# Reading an antibody interface with a DNA alkylation repair protein

The target, a DNA alkylation repair protein from Bacillota: MTITSEDLPRLEGLLGTNSWWDSVDGLDKIAGEIAFRYPEAKSVLLDWNLSDNIWLRRVAIDHQLLRKQNTDTELLEKILINNLGQTEFFINKAIGWSLRDYSKVNPTWVRNFIARYEERLSPLSIREASKYL

The starting antibody Fv: VH: QVQLVESGGGVVQPGRSLRLSCAASGFTVSSYAMHWVRQAPGKGLEWVALISRKEDNKYYADSVKGRFTISRDNSKNTVYLQVNTLRAEDTALYYCARGIEDEDESHLWGAEYWGQGTLVTVSS VL: QSVLTQPPSVSAAPGQMVTISCSGSSSSLDRYEVSWYQHLPGTAPKLLIYDDDKRPSGIPDRFSGSKSGTSVTLGITGLQTGDEADYYCGTADDSTDGYVFGGGTKLTVL

In silico complex, binder last:
């Protein structure tokens, strides 16, 4: 079975219905695998990051969970910055999770991110991100 | 003294609408997340809706999305629940509740102080 | 169907200890903080625990909360007859973009 960057539009259709959420553990893992294997697919994640659909935005924010040393920090920063300054609980929680996860392998990067963007980060995101710092 | 007084319940036919009110005293409603929670006869608690204090983010249970609307009138220190297209399964005691004091929204979802509820009965 | 599962009932004698479980999935308990509520018949519900293990002012320390992964418990020690009530866990949940309660547990003090 071959997964390609063209599988992301199919996943987008499923996420738009909300019916997929309950049955698929780690849809962010699937999107993360596609973006890792096929760098050209990263542009789709940047589009999702701008979506009015909060589930697409959350998948974009969290698609690099558990990627550890394989995390593309330039992509991570770009996605997170686009979502700063919001009051939406589910988005701000996802930002926090993404930062917390990466802090387990690169705490210095995460501390610097928090310091740089402190005024735009929600307190919820900062609290979550800081759990292992 | 925190006090929440719900009103506006009653007996209505299916398909009709009501507006429930929650008059607050002892605090400013715009400073807290505010909830509606219901309990049908013989059933457990069911969360219905929340309005956050900042930017008025609104959240709804799947069972009421598209039919119910939570709102707030800060000048009257009152929270409302507009309940439209009522069904028999909406019959319940409807509680208003105030969220936990929380400056950073870390505790958005906890419901600390509750009113005594207002009864909605949907029957033909 | 409740996203959160609780036993329908538990019982213990006065002075003893009981635990009430709440279990769920990665869309709720694995991700979000848990609250516990006490609901005495004929009264409004009362918050016992928030943020997994914190007590609001006025809740005695014989009430405690704990969470390990998707497994969550409310502990009550020194049981009193006044503790007879329904107990609910609650948490945010991704599948509904909102909040969910467990089905409730009736505590009987024998």
């Amino acid at each position: 079975m071959t997964i390609t960057s063209e599988d992301l539009p199919r996943l987008e259709g499923l996420l738009g219905t909300n019916s997929w959420w309950d049955s698929v553990d780690g849809l962010d893992k699937i999107a993360g695998e596609i973006a890792f294997r096929y760098p050209e697919a990263k542009s789709v994640l940047l589009d999702w990051n701008l979506s009015d659909n909060i589930w697409l935005r959350r998948v974009a924010i969290d698609h690099q969970l558990l990627r550890k040393q394989n995390t593309d920090t330039e992509l991570l920063e770009k996605i997170l910055i686009n979502n700063l300054g919001q009051t939406e609980f589910f988005i701000n929680k996802a930002i926090g999770w993404s930062l917390r996860d990466y802090s387990k392998v690169n705490p210095t990067w995460v501390r610097n991110f928090i310091a740089r963007y402190e005024e735009r980060l929600s307190p919820l995101s900062i609290r979550e991100a800081s759990k292992y710092l | 003294q925190v006090q929440l007084v719900e009103s506006g319940g009653g007996v209505v036919q299916p398909g009709r609408s009501l507006r429930l009110s929650c008059a607050a005293s002892g605090f400013t409603v715009s400073s807290y997340a505010m909830h509606w929670v219901r309990q049908a006869p013989g059933k457990g608690l069911e969360w219905v809706a929340l309005i956050s204090r900042k930017e008025d983010n609104k959240y709804y249970a799947d069972s009421v999305k598209g039919r119910f609307t939570i709102s707030r009138d800060n000048s009257k220190n009152t929270v409302y629940l507009q309940v439209n297209t009522l069904r028999a399964e909406d019959t319940a005691l409807y509680y208003c509740a105030r969220g936990i004091e929380d400056e950073d929204e870390s505790h958005l979802w906890g419901a600390e102080y509750w009113g005594q509820g207002t009864l909605v009965t949907v029957s033909s | 169907q409740s996203v959160l599962t609780q036993p329908p009932s538990v019982s213990a004698a006065p002075g003893q200890m009981v635990t009430i479980s709440c279990s769920g999935s990665s869309s709720s308990l694995d991700r979000y903080e848990v609250s516990w509520y006490q609901h005495l018949p004929g009264t409004a519900p009362k918050l016992l625990i928030y943020d997994d293990d914190k007590r609001p002012s006025g809740i005695p320390d014989r009430f405690s909360g704990s969470k390990s992964g998707t497994s969550v418990t409310l502990g009550i020690t020194g049981l009193q007859t006044g503790d007879e009530a329904d107990y609910y866990c609650g948490t945010a949940d991704d599948s509904t973009d909102g909040y969910v309660f467990g089905g409730g547990t009736k505590l009987t003090v024998l």

The target's site is largely helical. It has an aromatic patch (W55, F89, F90, W97), several positive side chains (R58, K93, R127) and a polar loop carrying T87 and E88. The heavy chain starts against the loop, F89, F90 and R127, while the light chain covers the aromatic patch and nearby charges.

Numbering runs sequentially along each chain. Antibody residues are marked heavy-chain or light-chain, and their unmarked partners belong to the target. Each trial modifies the template, meaning the best design so far. All structures and binding changes here are computed predictions, not experimental observations.

## Trial 1: heavy-chain Y59F, light-chain D51G

What happens when a hydroxyl and a carboxylate are removed together?

Prediction: Heavy-chain Y59F with light-chain D51G gives a large predicted loss. In the template, the tyrosine hydrogen-bonds to E88 and the F89 backbone, and the aspartate forms a salt bridge with R127. Neither new side chain can make those bonds. That may explain the result, but the variant cannot be placed reliably on the target, and neither replacement is tested alone.

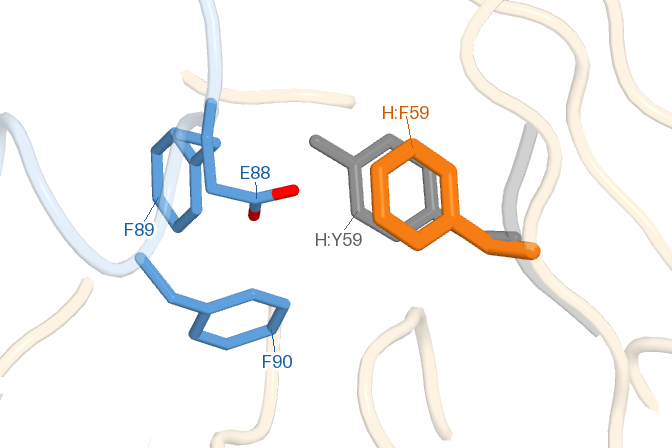
Heavy-chain Y59F overlaid on the template's pose, with the old side chain gray, the new one orange and target E88, F89 and F90 blue. Here and below, any dashes link polar atoms that lie close in one sampled model; only those that persist from model to model count as bonds in the text.

## Trial 2: heavy-chain S106E, light-chain D94W

How does an added acid in CDR-H3 combine with a bulky ring in CDR-L3?

Prediction: Heavy-chain S106E with light-chain D94W leaves predicted binding about level. The serine's hydrogen bond to R127 disappears, and the glutamate finds no lasting partner. The tryptophan gives up the aspartate's salt bridge to R58, but makes a backbone hydrogen bond with that residue and rests against W21, R58 and F90. These changes may offset one another. The template stays.

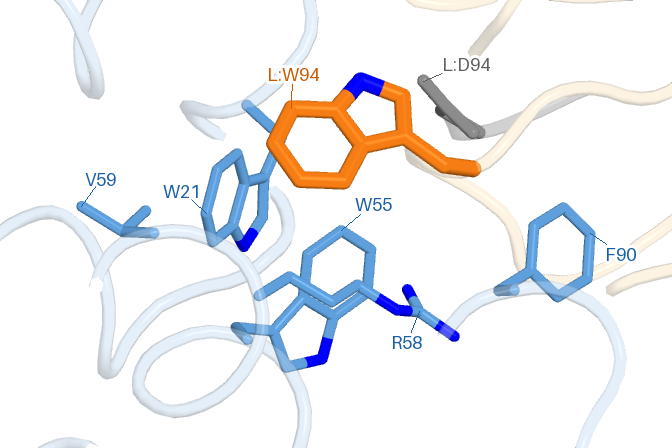
Light-chain D94W among target W21, W55, R58 and F90.

## Trial 3: light-chain S27A/D93Q

Do two positions with little target contact matter?

Prediction: Light-chain S27A/D93Q makes essentially no predicted difference and is not kept. The alanine only grazes W21 and D25, and the glutamine brushes F90 as the aspartate did. Neither seems engaged enough to matter.

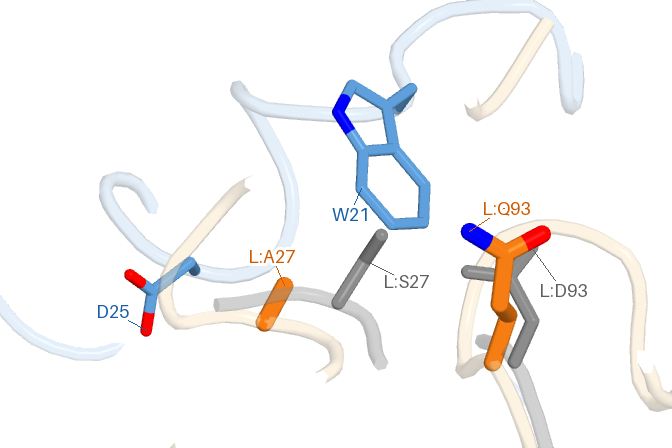
Light-chain S27A/D93Q with target W21 and D25.

## Trial 4: heavy-chain E105W, light-chain D94R

What if two acids become tryptophan and arginine?

Prediction: A large predicted loss follows heavy-chain E105W with light-chain D94R. The glutamate has no stable contact to lose, whereas the aspartate pairs with R58 and lies against W55. An arginine there could repel R58. However, no reliable bound structure emerges, and the tryptophan may also contribute.

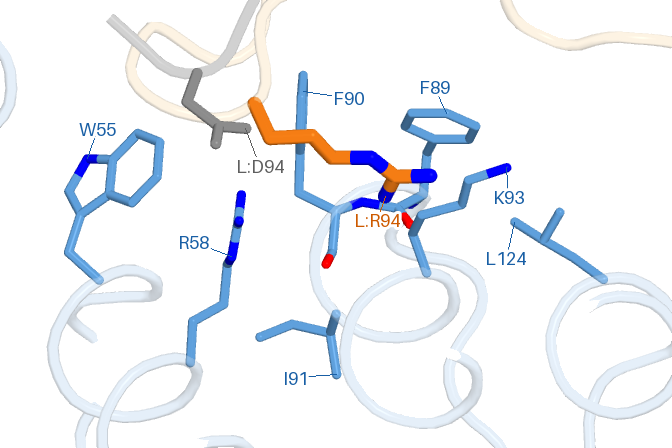
Light-chain D94R overlaid on the template's pose, with target W55, R58, F89 and F90.

## Trial 5: light-chain Y32F

What is this tyrosine's hydroxyl worth?

Prediction: With light-chain Y32F, predicted binding is about unchanged, and the template stays. The hydrogen bond to R58 goes, but the ring still nestles among F89, F90, K93 and W97. The hydroxyl therefore appears dispensable.

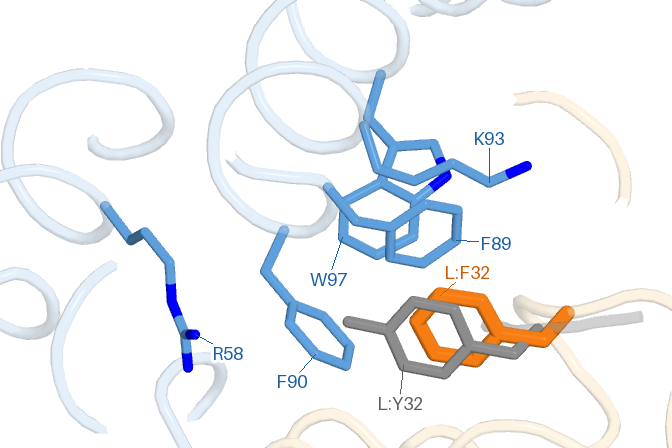
Light-chain Y32F among target R58, F89, F90, K93 and W97.

## Trial 6: light-chain E33G/G98D

What follows when CDR-L1 gives up an acid and CDR-L3 receives one?

Prediction: Light-chain E33G/G98D brings a predicted loss. Glycine removes the glutamate's salt bridges to K93 and K131, while the new aspartate only skims F90. The bridges plausibly outweigh any relief from repulsion by E128, though the two replacements cannot be separated.

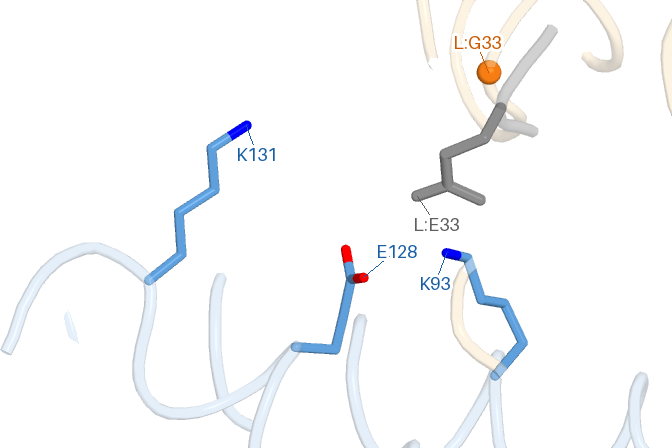
Light-chain E33G with target K93, E128 and K131.

## Trial 7: light-chain G98P

How does proline fare in place of that CDR-L3 glycine?

Prediction: Light-chain G98P yields a predicted gain and joins the template. Glycine hardly reaches F90, whereas proline sets its nonpolar ring against it. Proline also restricts the backbone, which may steady the loop.

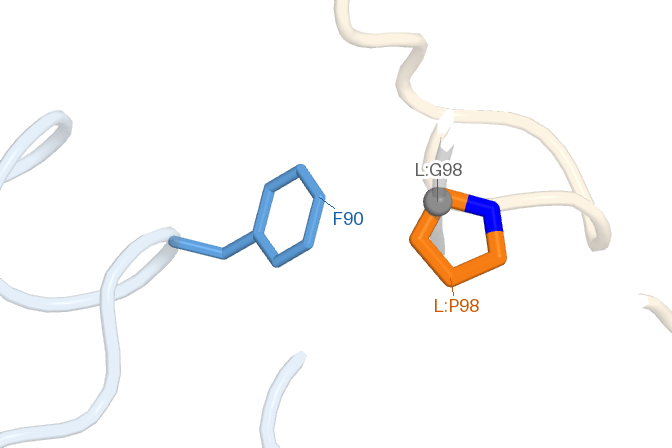
Light-chain G98P beside target F90.

## Trial 8: light-chain D94L

Can hydrophobic contact stand in for a salt bridge?

Prediction: Light-chain D94L produces a predicted loss against the new template. Leucine touches V24, W55, R58 and F90 but forfeits the charge pairing with R58. The tryptophan tolerated in trial 2 had a backbone hydrogen bond with R58, so some polar link to that residue may be what counts.

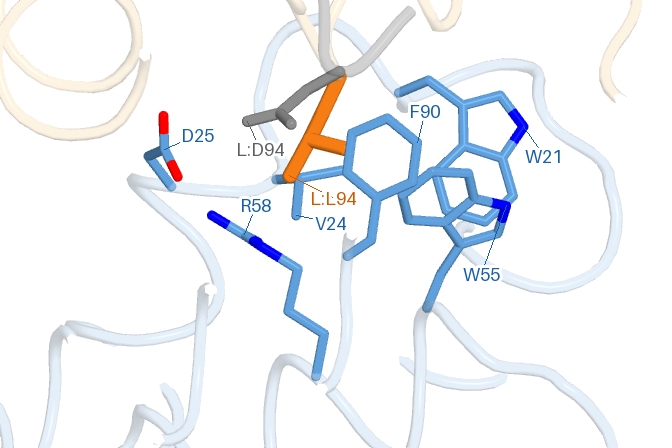
Light-chain D94L among target V24, W55, R58 and F90.

## Trial 9: heavy-chain E55K, light-chain Y32L

What comes of reversing a charge while exchanging a ring for a branched side chain?

Prediction: Heavy-chain E55K with light-chain Y32L results in a predicted loss. The lysine, like the glutamate, scarcely meets T87. The leucine keeps none of the tyrosine's contacts, the antibody shifts, and salt bridges from light-chain E33 to K131 and light-chain D94 to R58 break. The contacts point toward the leucine without isolating it.

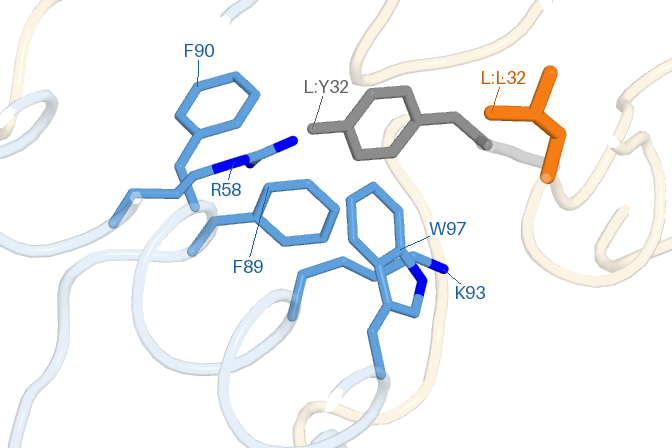
Light-chain Y32L with target R58, F89, F90, K93 and W97.

## Trial 10: light-chain Y32L/D97L

How does the same leucine behave alongside another in CDR-L3?

Prediction: For light-chain Y32L/D97L, the predicted loss is large. Light-chain L32 retains only W97 among the tyrosine's partners. Light-chain position 97 has no consistent contact before or after, so the contacts do not explain the size of the drop.

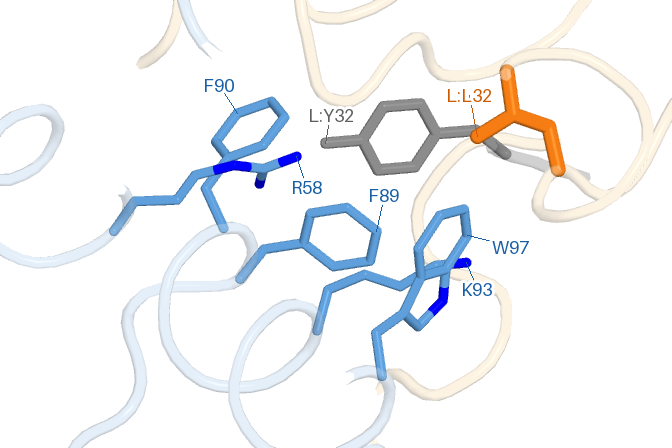
Light-chain Y32L and the target residues R58, F89, F90, K93 and W97.

## Trial 11: light-chain Y32L

What does this replacement do alone?

Prediction: Light-chain Y32L by itself causes a predicted loss. Its contacts with the aromatic patch vanish and the antibody shifts again. Since phenylalanine is tolerated, the site seems to favor a broad, flat ring over mere hydrophobicity. The comparison also suggests that heavy-chain E55K adds little in trial 9, while light-chain D97L deepens the loss in trial 10.

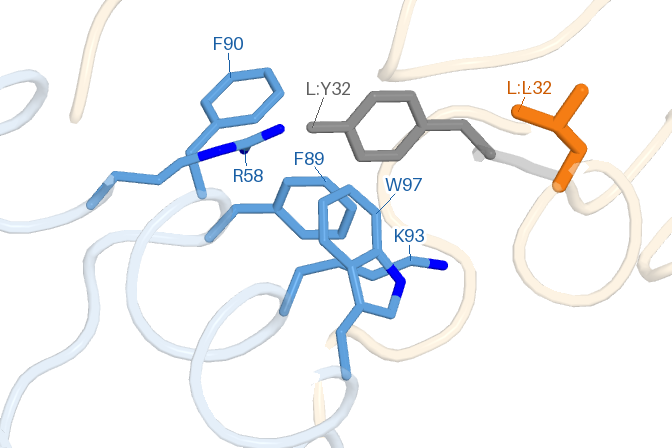
Light-chain Y32L, shown with target R58, F89, F90, K93 and W97.

## Trial 12: light-chain R31E/E33D

How does CDR-L1 respond to a reversed charge and a shorter acid?

Prediction: The outcome of light-chain R31E/E33D is a predicted loss. Light-chain E31 stays against W97 and trades the arginine's salt bridge with D25 for one with R100, but sits near the similarly charged E128. Light-chain D33, one carbon shorter than glutamate, loses the bridges to K93 and K131. Either change could be responsible.

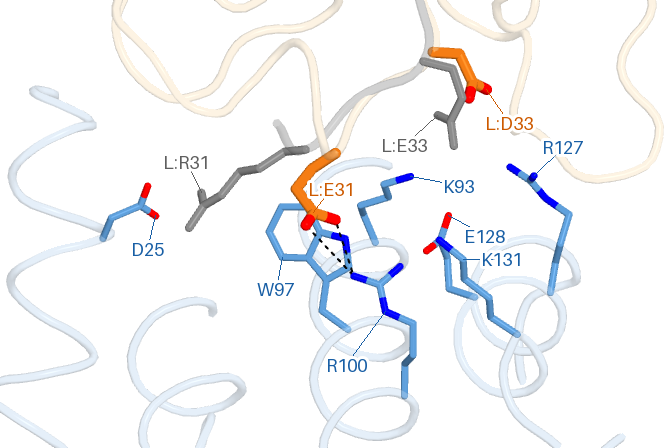
Light-chain R31E/E33D with target D25, K93, W97, R100, E128 and K131.

## Trial 13: heavy-chain D104S, light-chain R31T

What if two charged residues become small and neutral?

Prediction: Heavy-chain D104S with light-chain R31T leads to a large predicted loss. The serine still touches P123. The threonine still touches W97 and replaces the D25 salt bridge with a hydrogen bond, while light-chain E33 loses its bridge to K131. Weaker charge pairing may contribute, but these modest changes do not account for so large an effect.

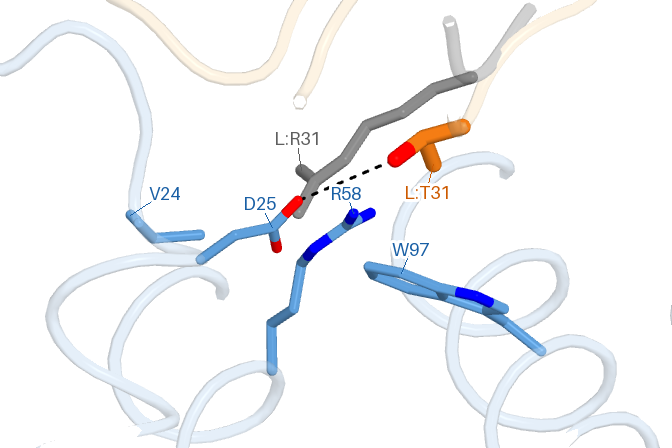
Light-chain R31T with target V24, D25, R58 and W97.

## Trial 14: heavy-chain E105G/W109M

What happens when two CDR-H3 side chains shrink?

Prediction: Heavy-chain E105G/W109M gives a predicted gain, and both replacements enter the template. The glycine lightly brushes P123, where the glutamate had no stable partner. The methionine keeps the tryptophan's contact with F89 but not F90. Elsewhere, heavy-chain R53 gains a backbone hydrogen bond with T87, and heavy-chain N57 switches from T87 to E88. A slimmer loop may let the heavy chain settle differently, though neither replacement can be credited alone.

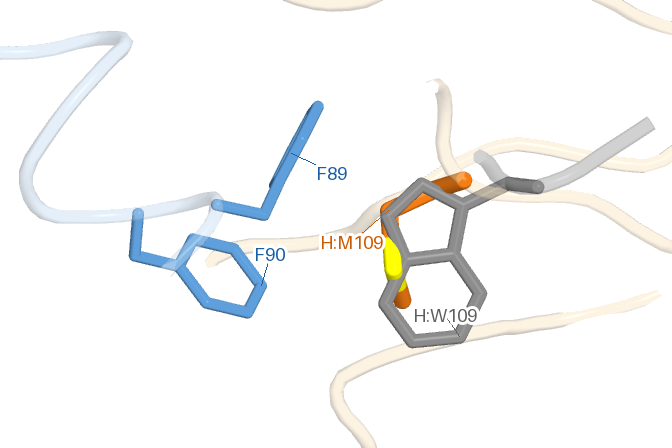
Heavy-chain W109M beside target F89 and F90.

## The final design

The best design overall: VH: QVQLVESGGGVVQPGRSLRLSCAASGFTVSSYAMHWVRQAPGKGLEWVALISRKEDNKYYADSVKGRFTISRDNSKNTVYLQVNTLRAEDTALYYCARGIEDEDGSHLMGAEYWGQGTLVTVSS VL: QSVLTQPPSVSAAPGQMVTISCSGSSSSLDRYEVSWYQHLPGTAPKLLIYDDDKRPSGIPDRFSGSKSGTSVTLGITGLQTGDEADYYCGTADDSTDPYVFGGGTKLTVL

It carries light-chain G98P and heavy-chain E105G/W109M, which together give a large predicted gain over the start and a confidently modelled interface.

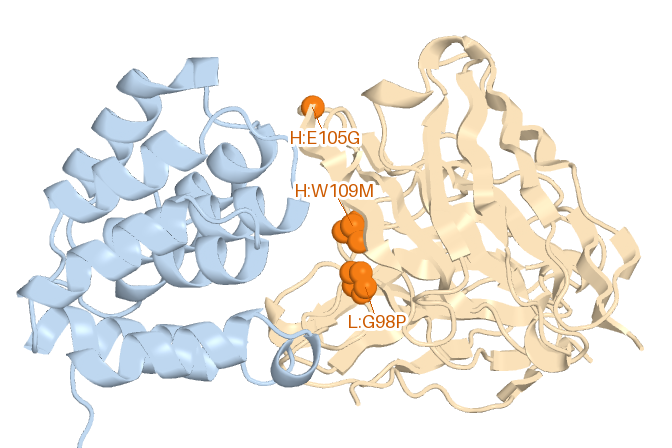
The final complex, with the target pale blue, the antibody pale orange and side chains that differ from the start as orange spheres.

## What this target wants from a binder

The predictions favor nonpolar cover for the target's aromatic patch: tyrosine or phenylalanine at light-chain 32, and proline at light-chain 98 against F90. Methionine at heavy-chain 109 suits F89, at least alongside glycine at heavy-chain 105.

Around that core, they favor complementary charges. Light-chain D94 pairs with R58, light-chain E33 with K93, light-chain D51 with R127 and light-chain R31 with D25, while heavy-chain Y59 hydrogen-bonds to E88. Of these, only light-chain D94 is tested alone, so the case for the others is less certain.

The predictions argue against leucine at light-chain 32 or 94 and, more tentatively, against removing, shortening or reversing the charged side chains that already have a partner on the target.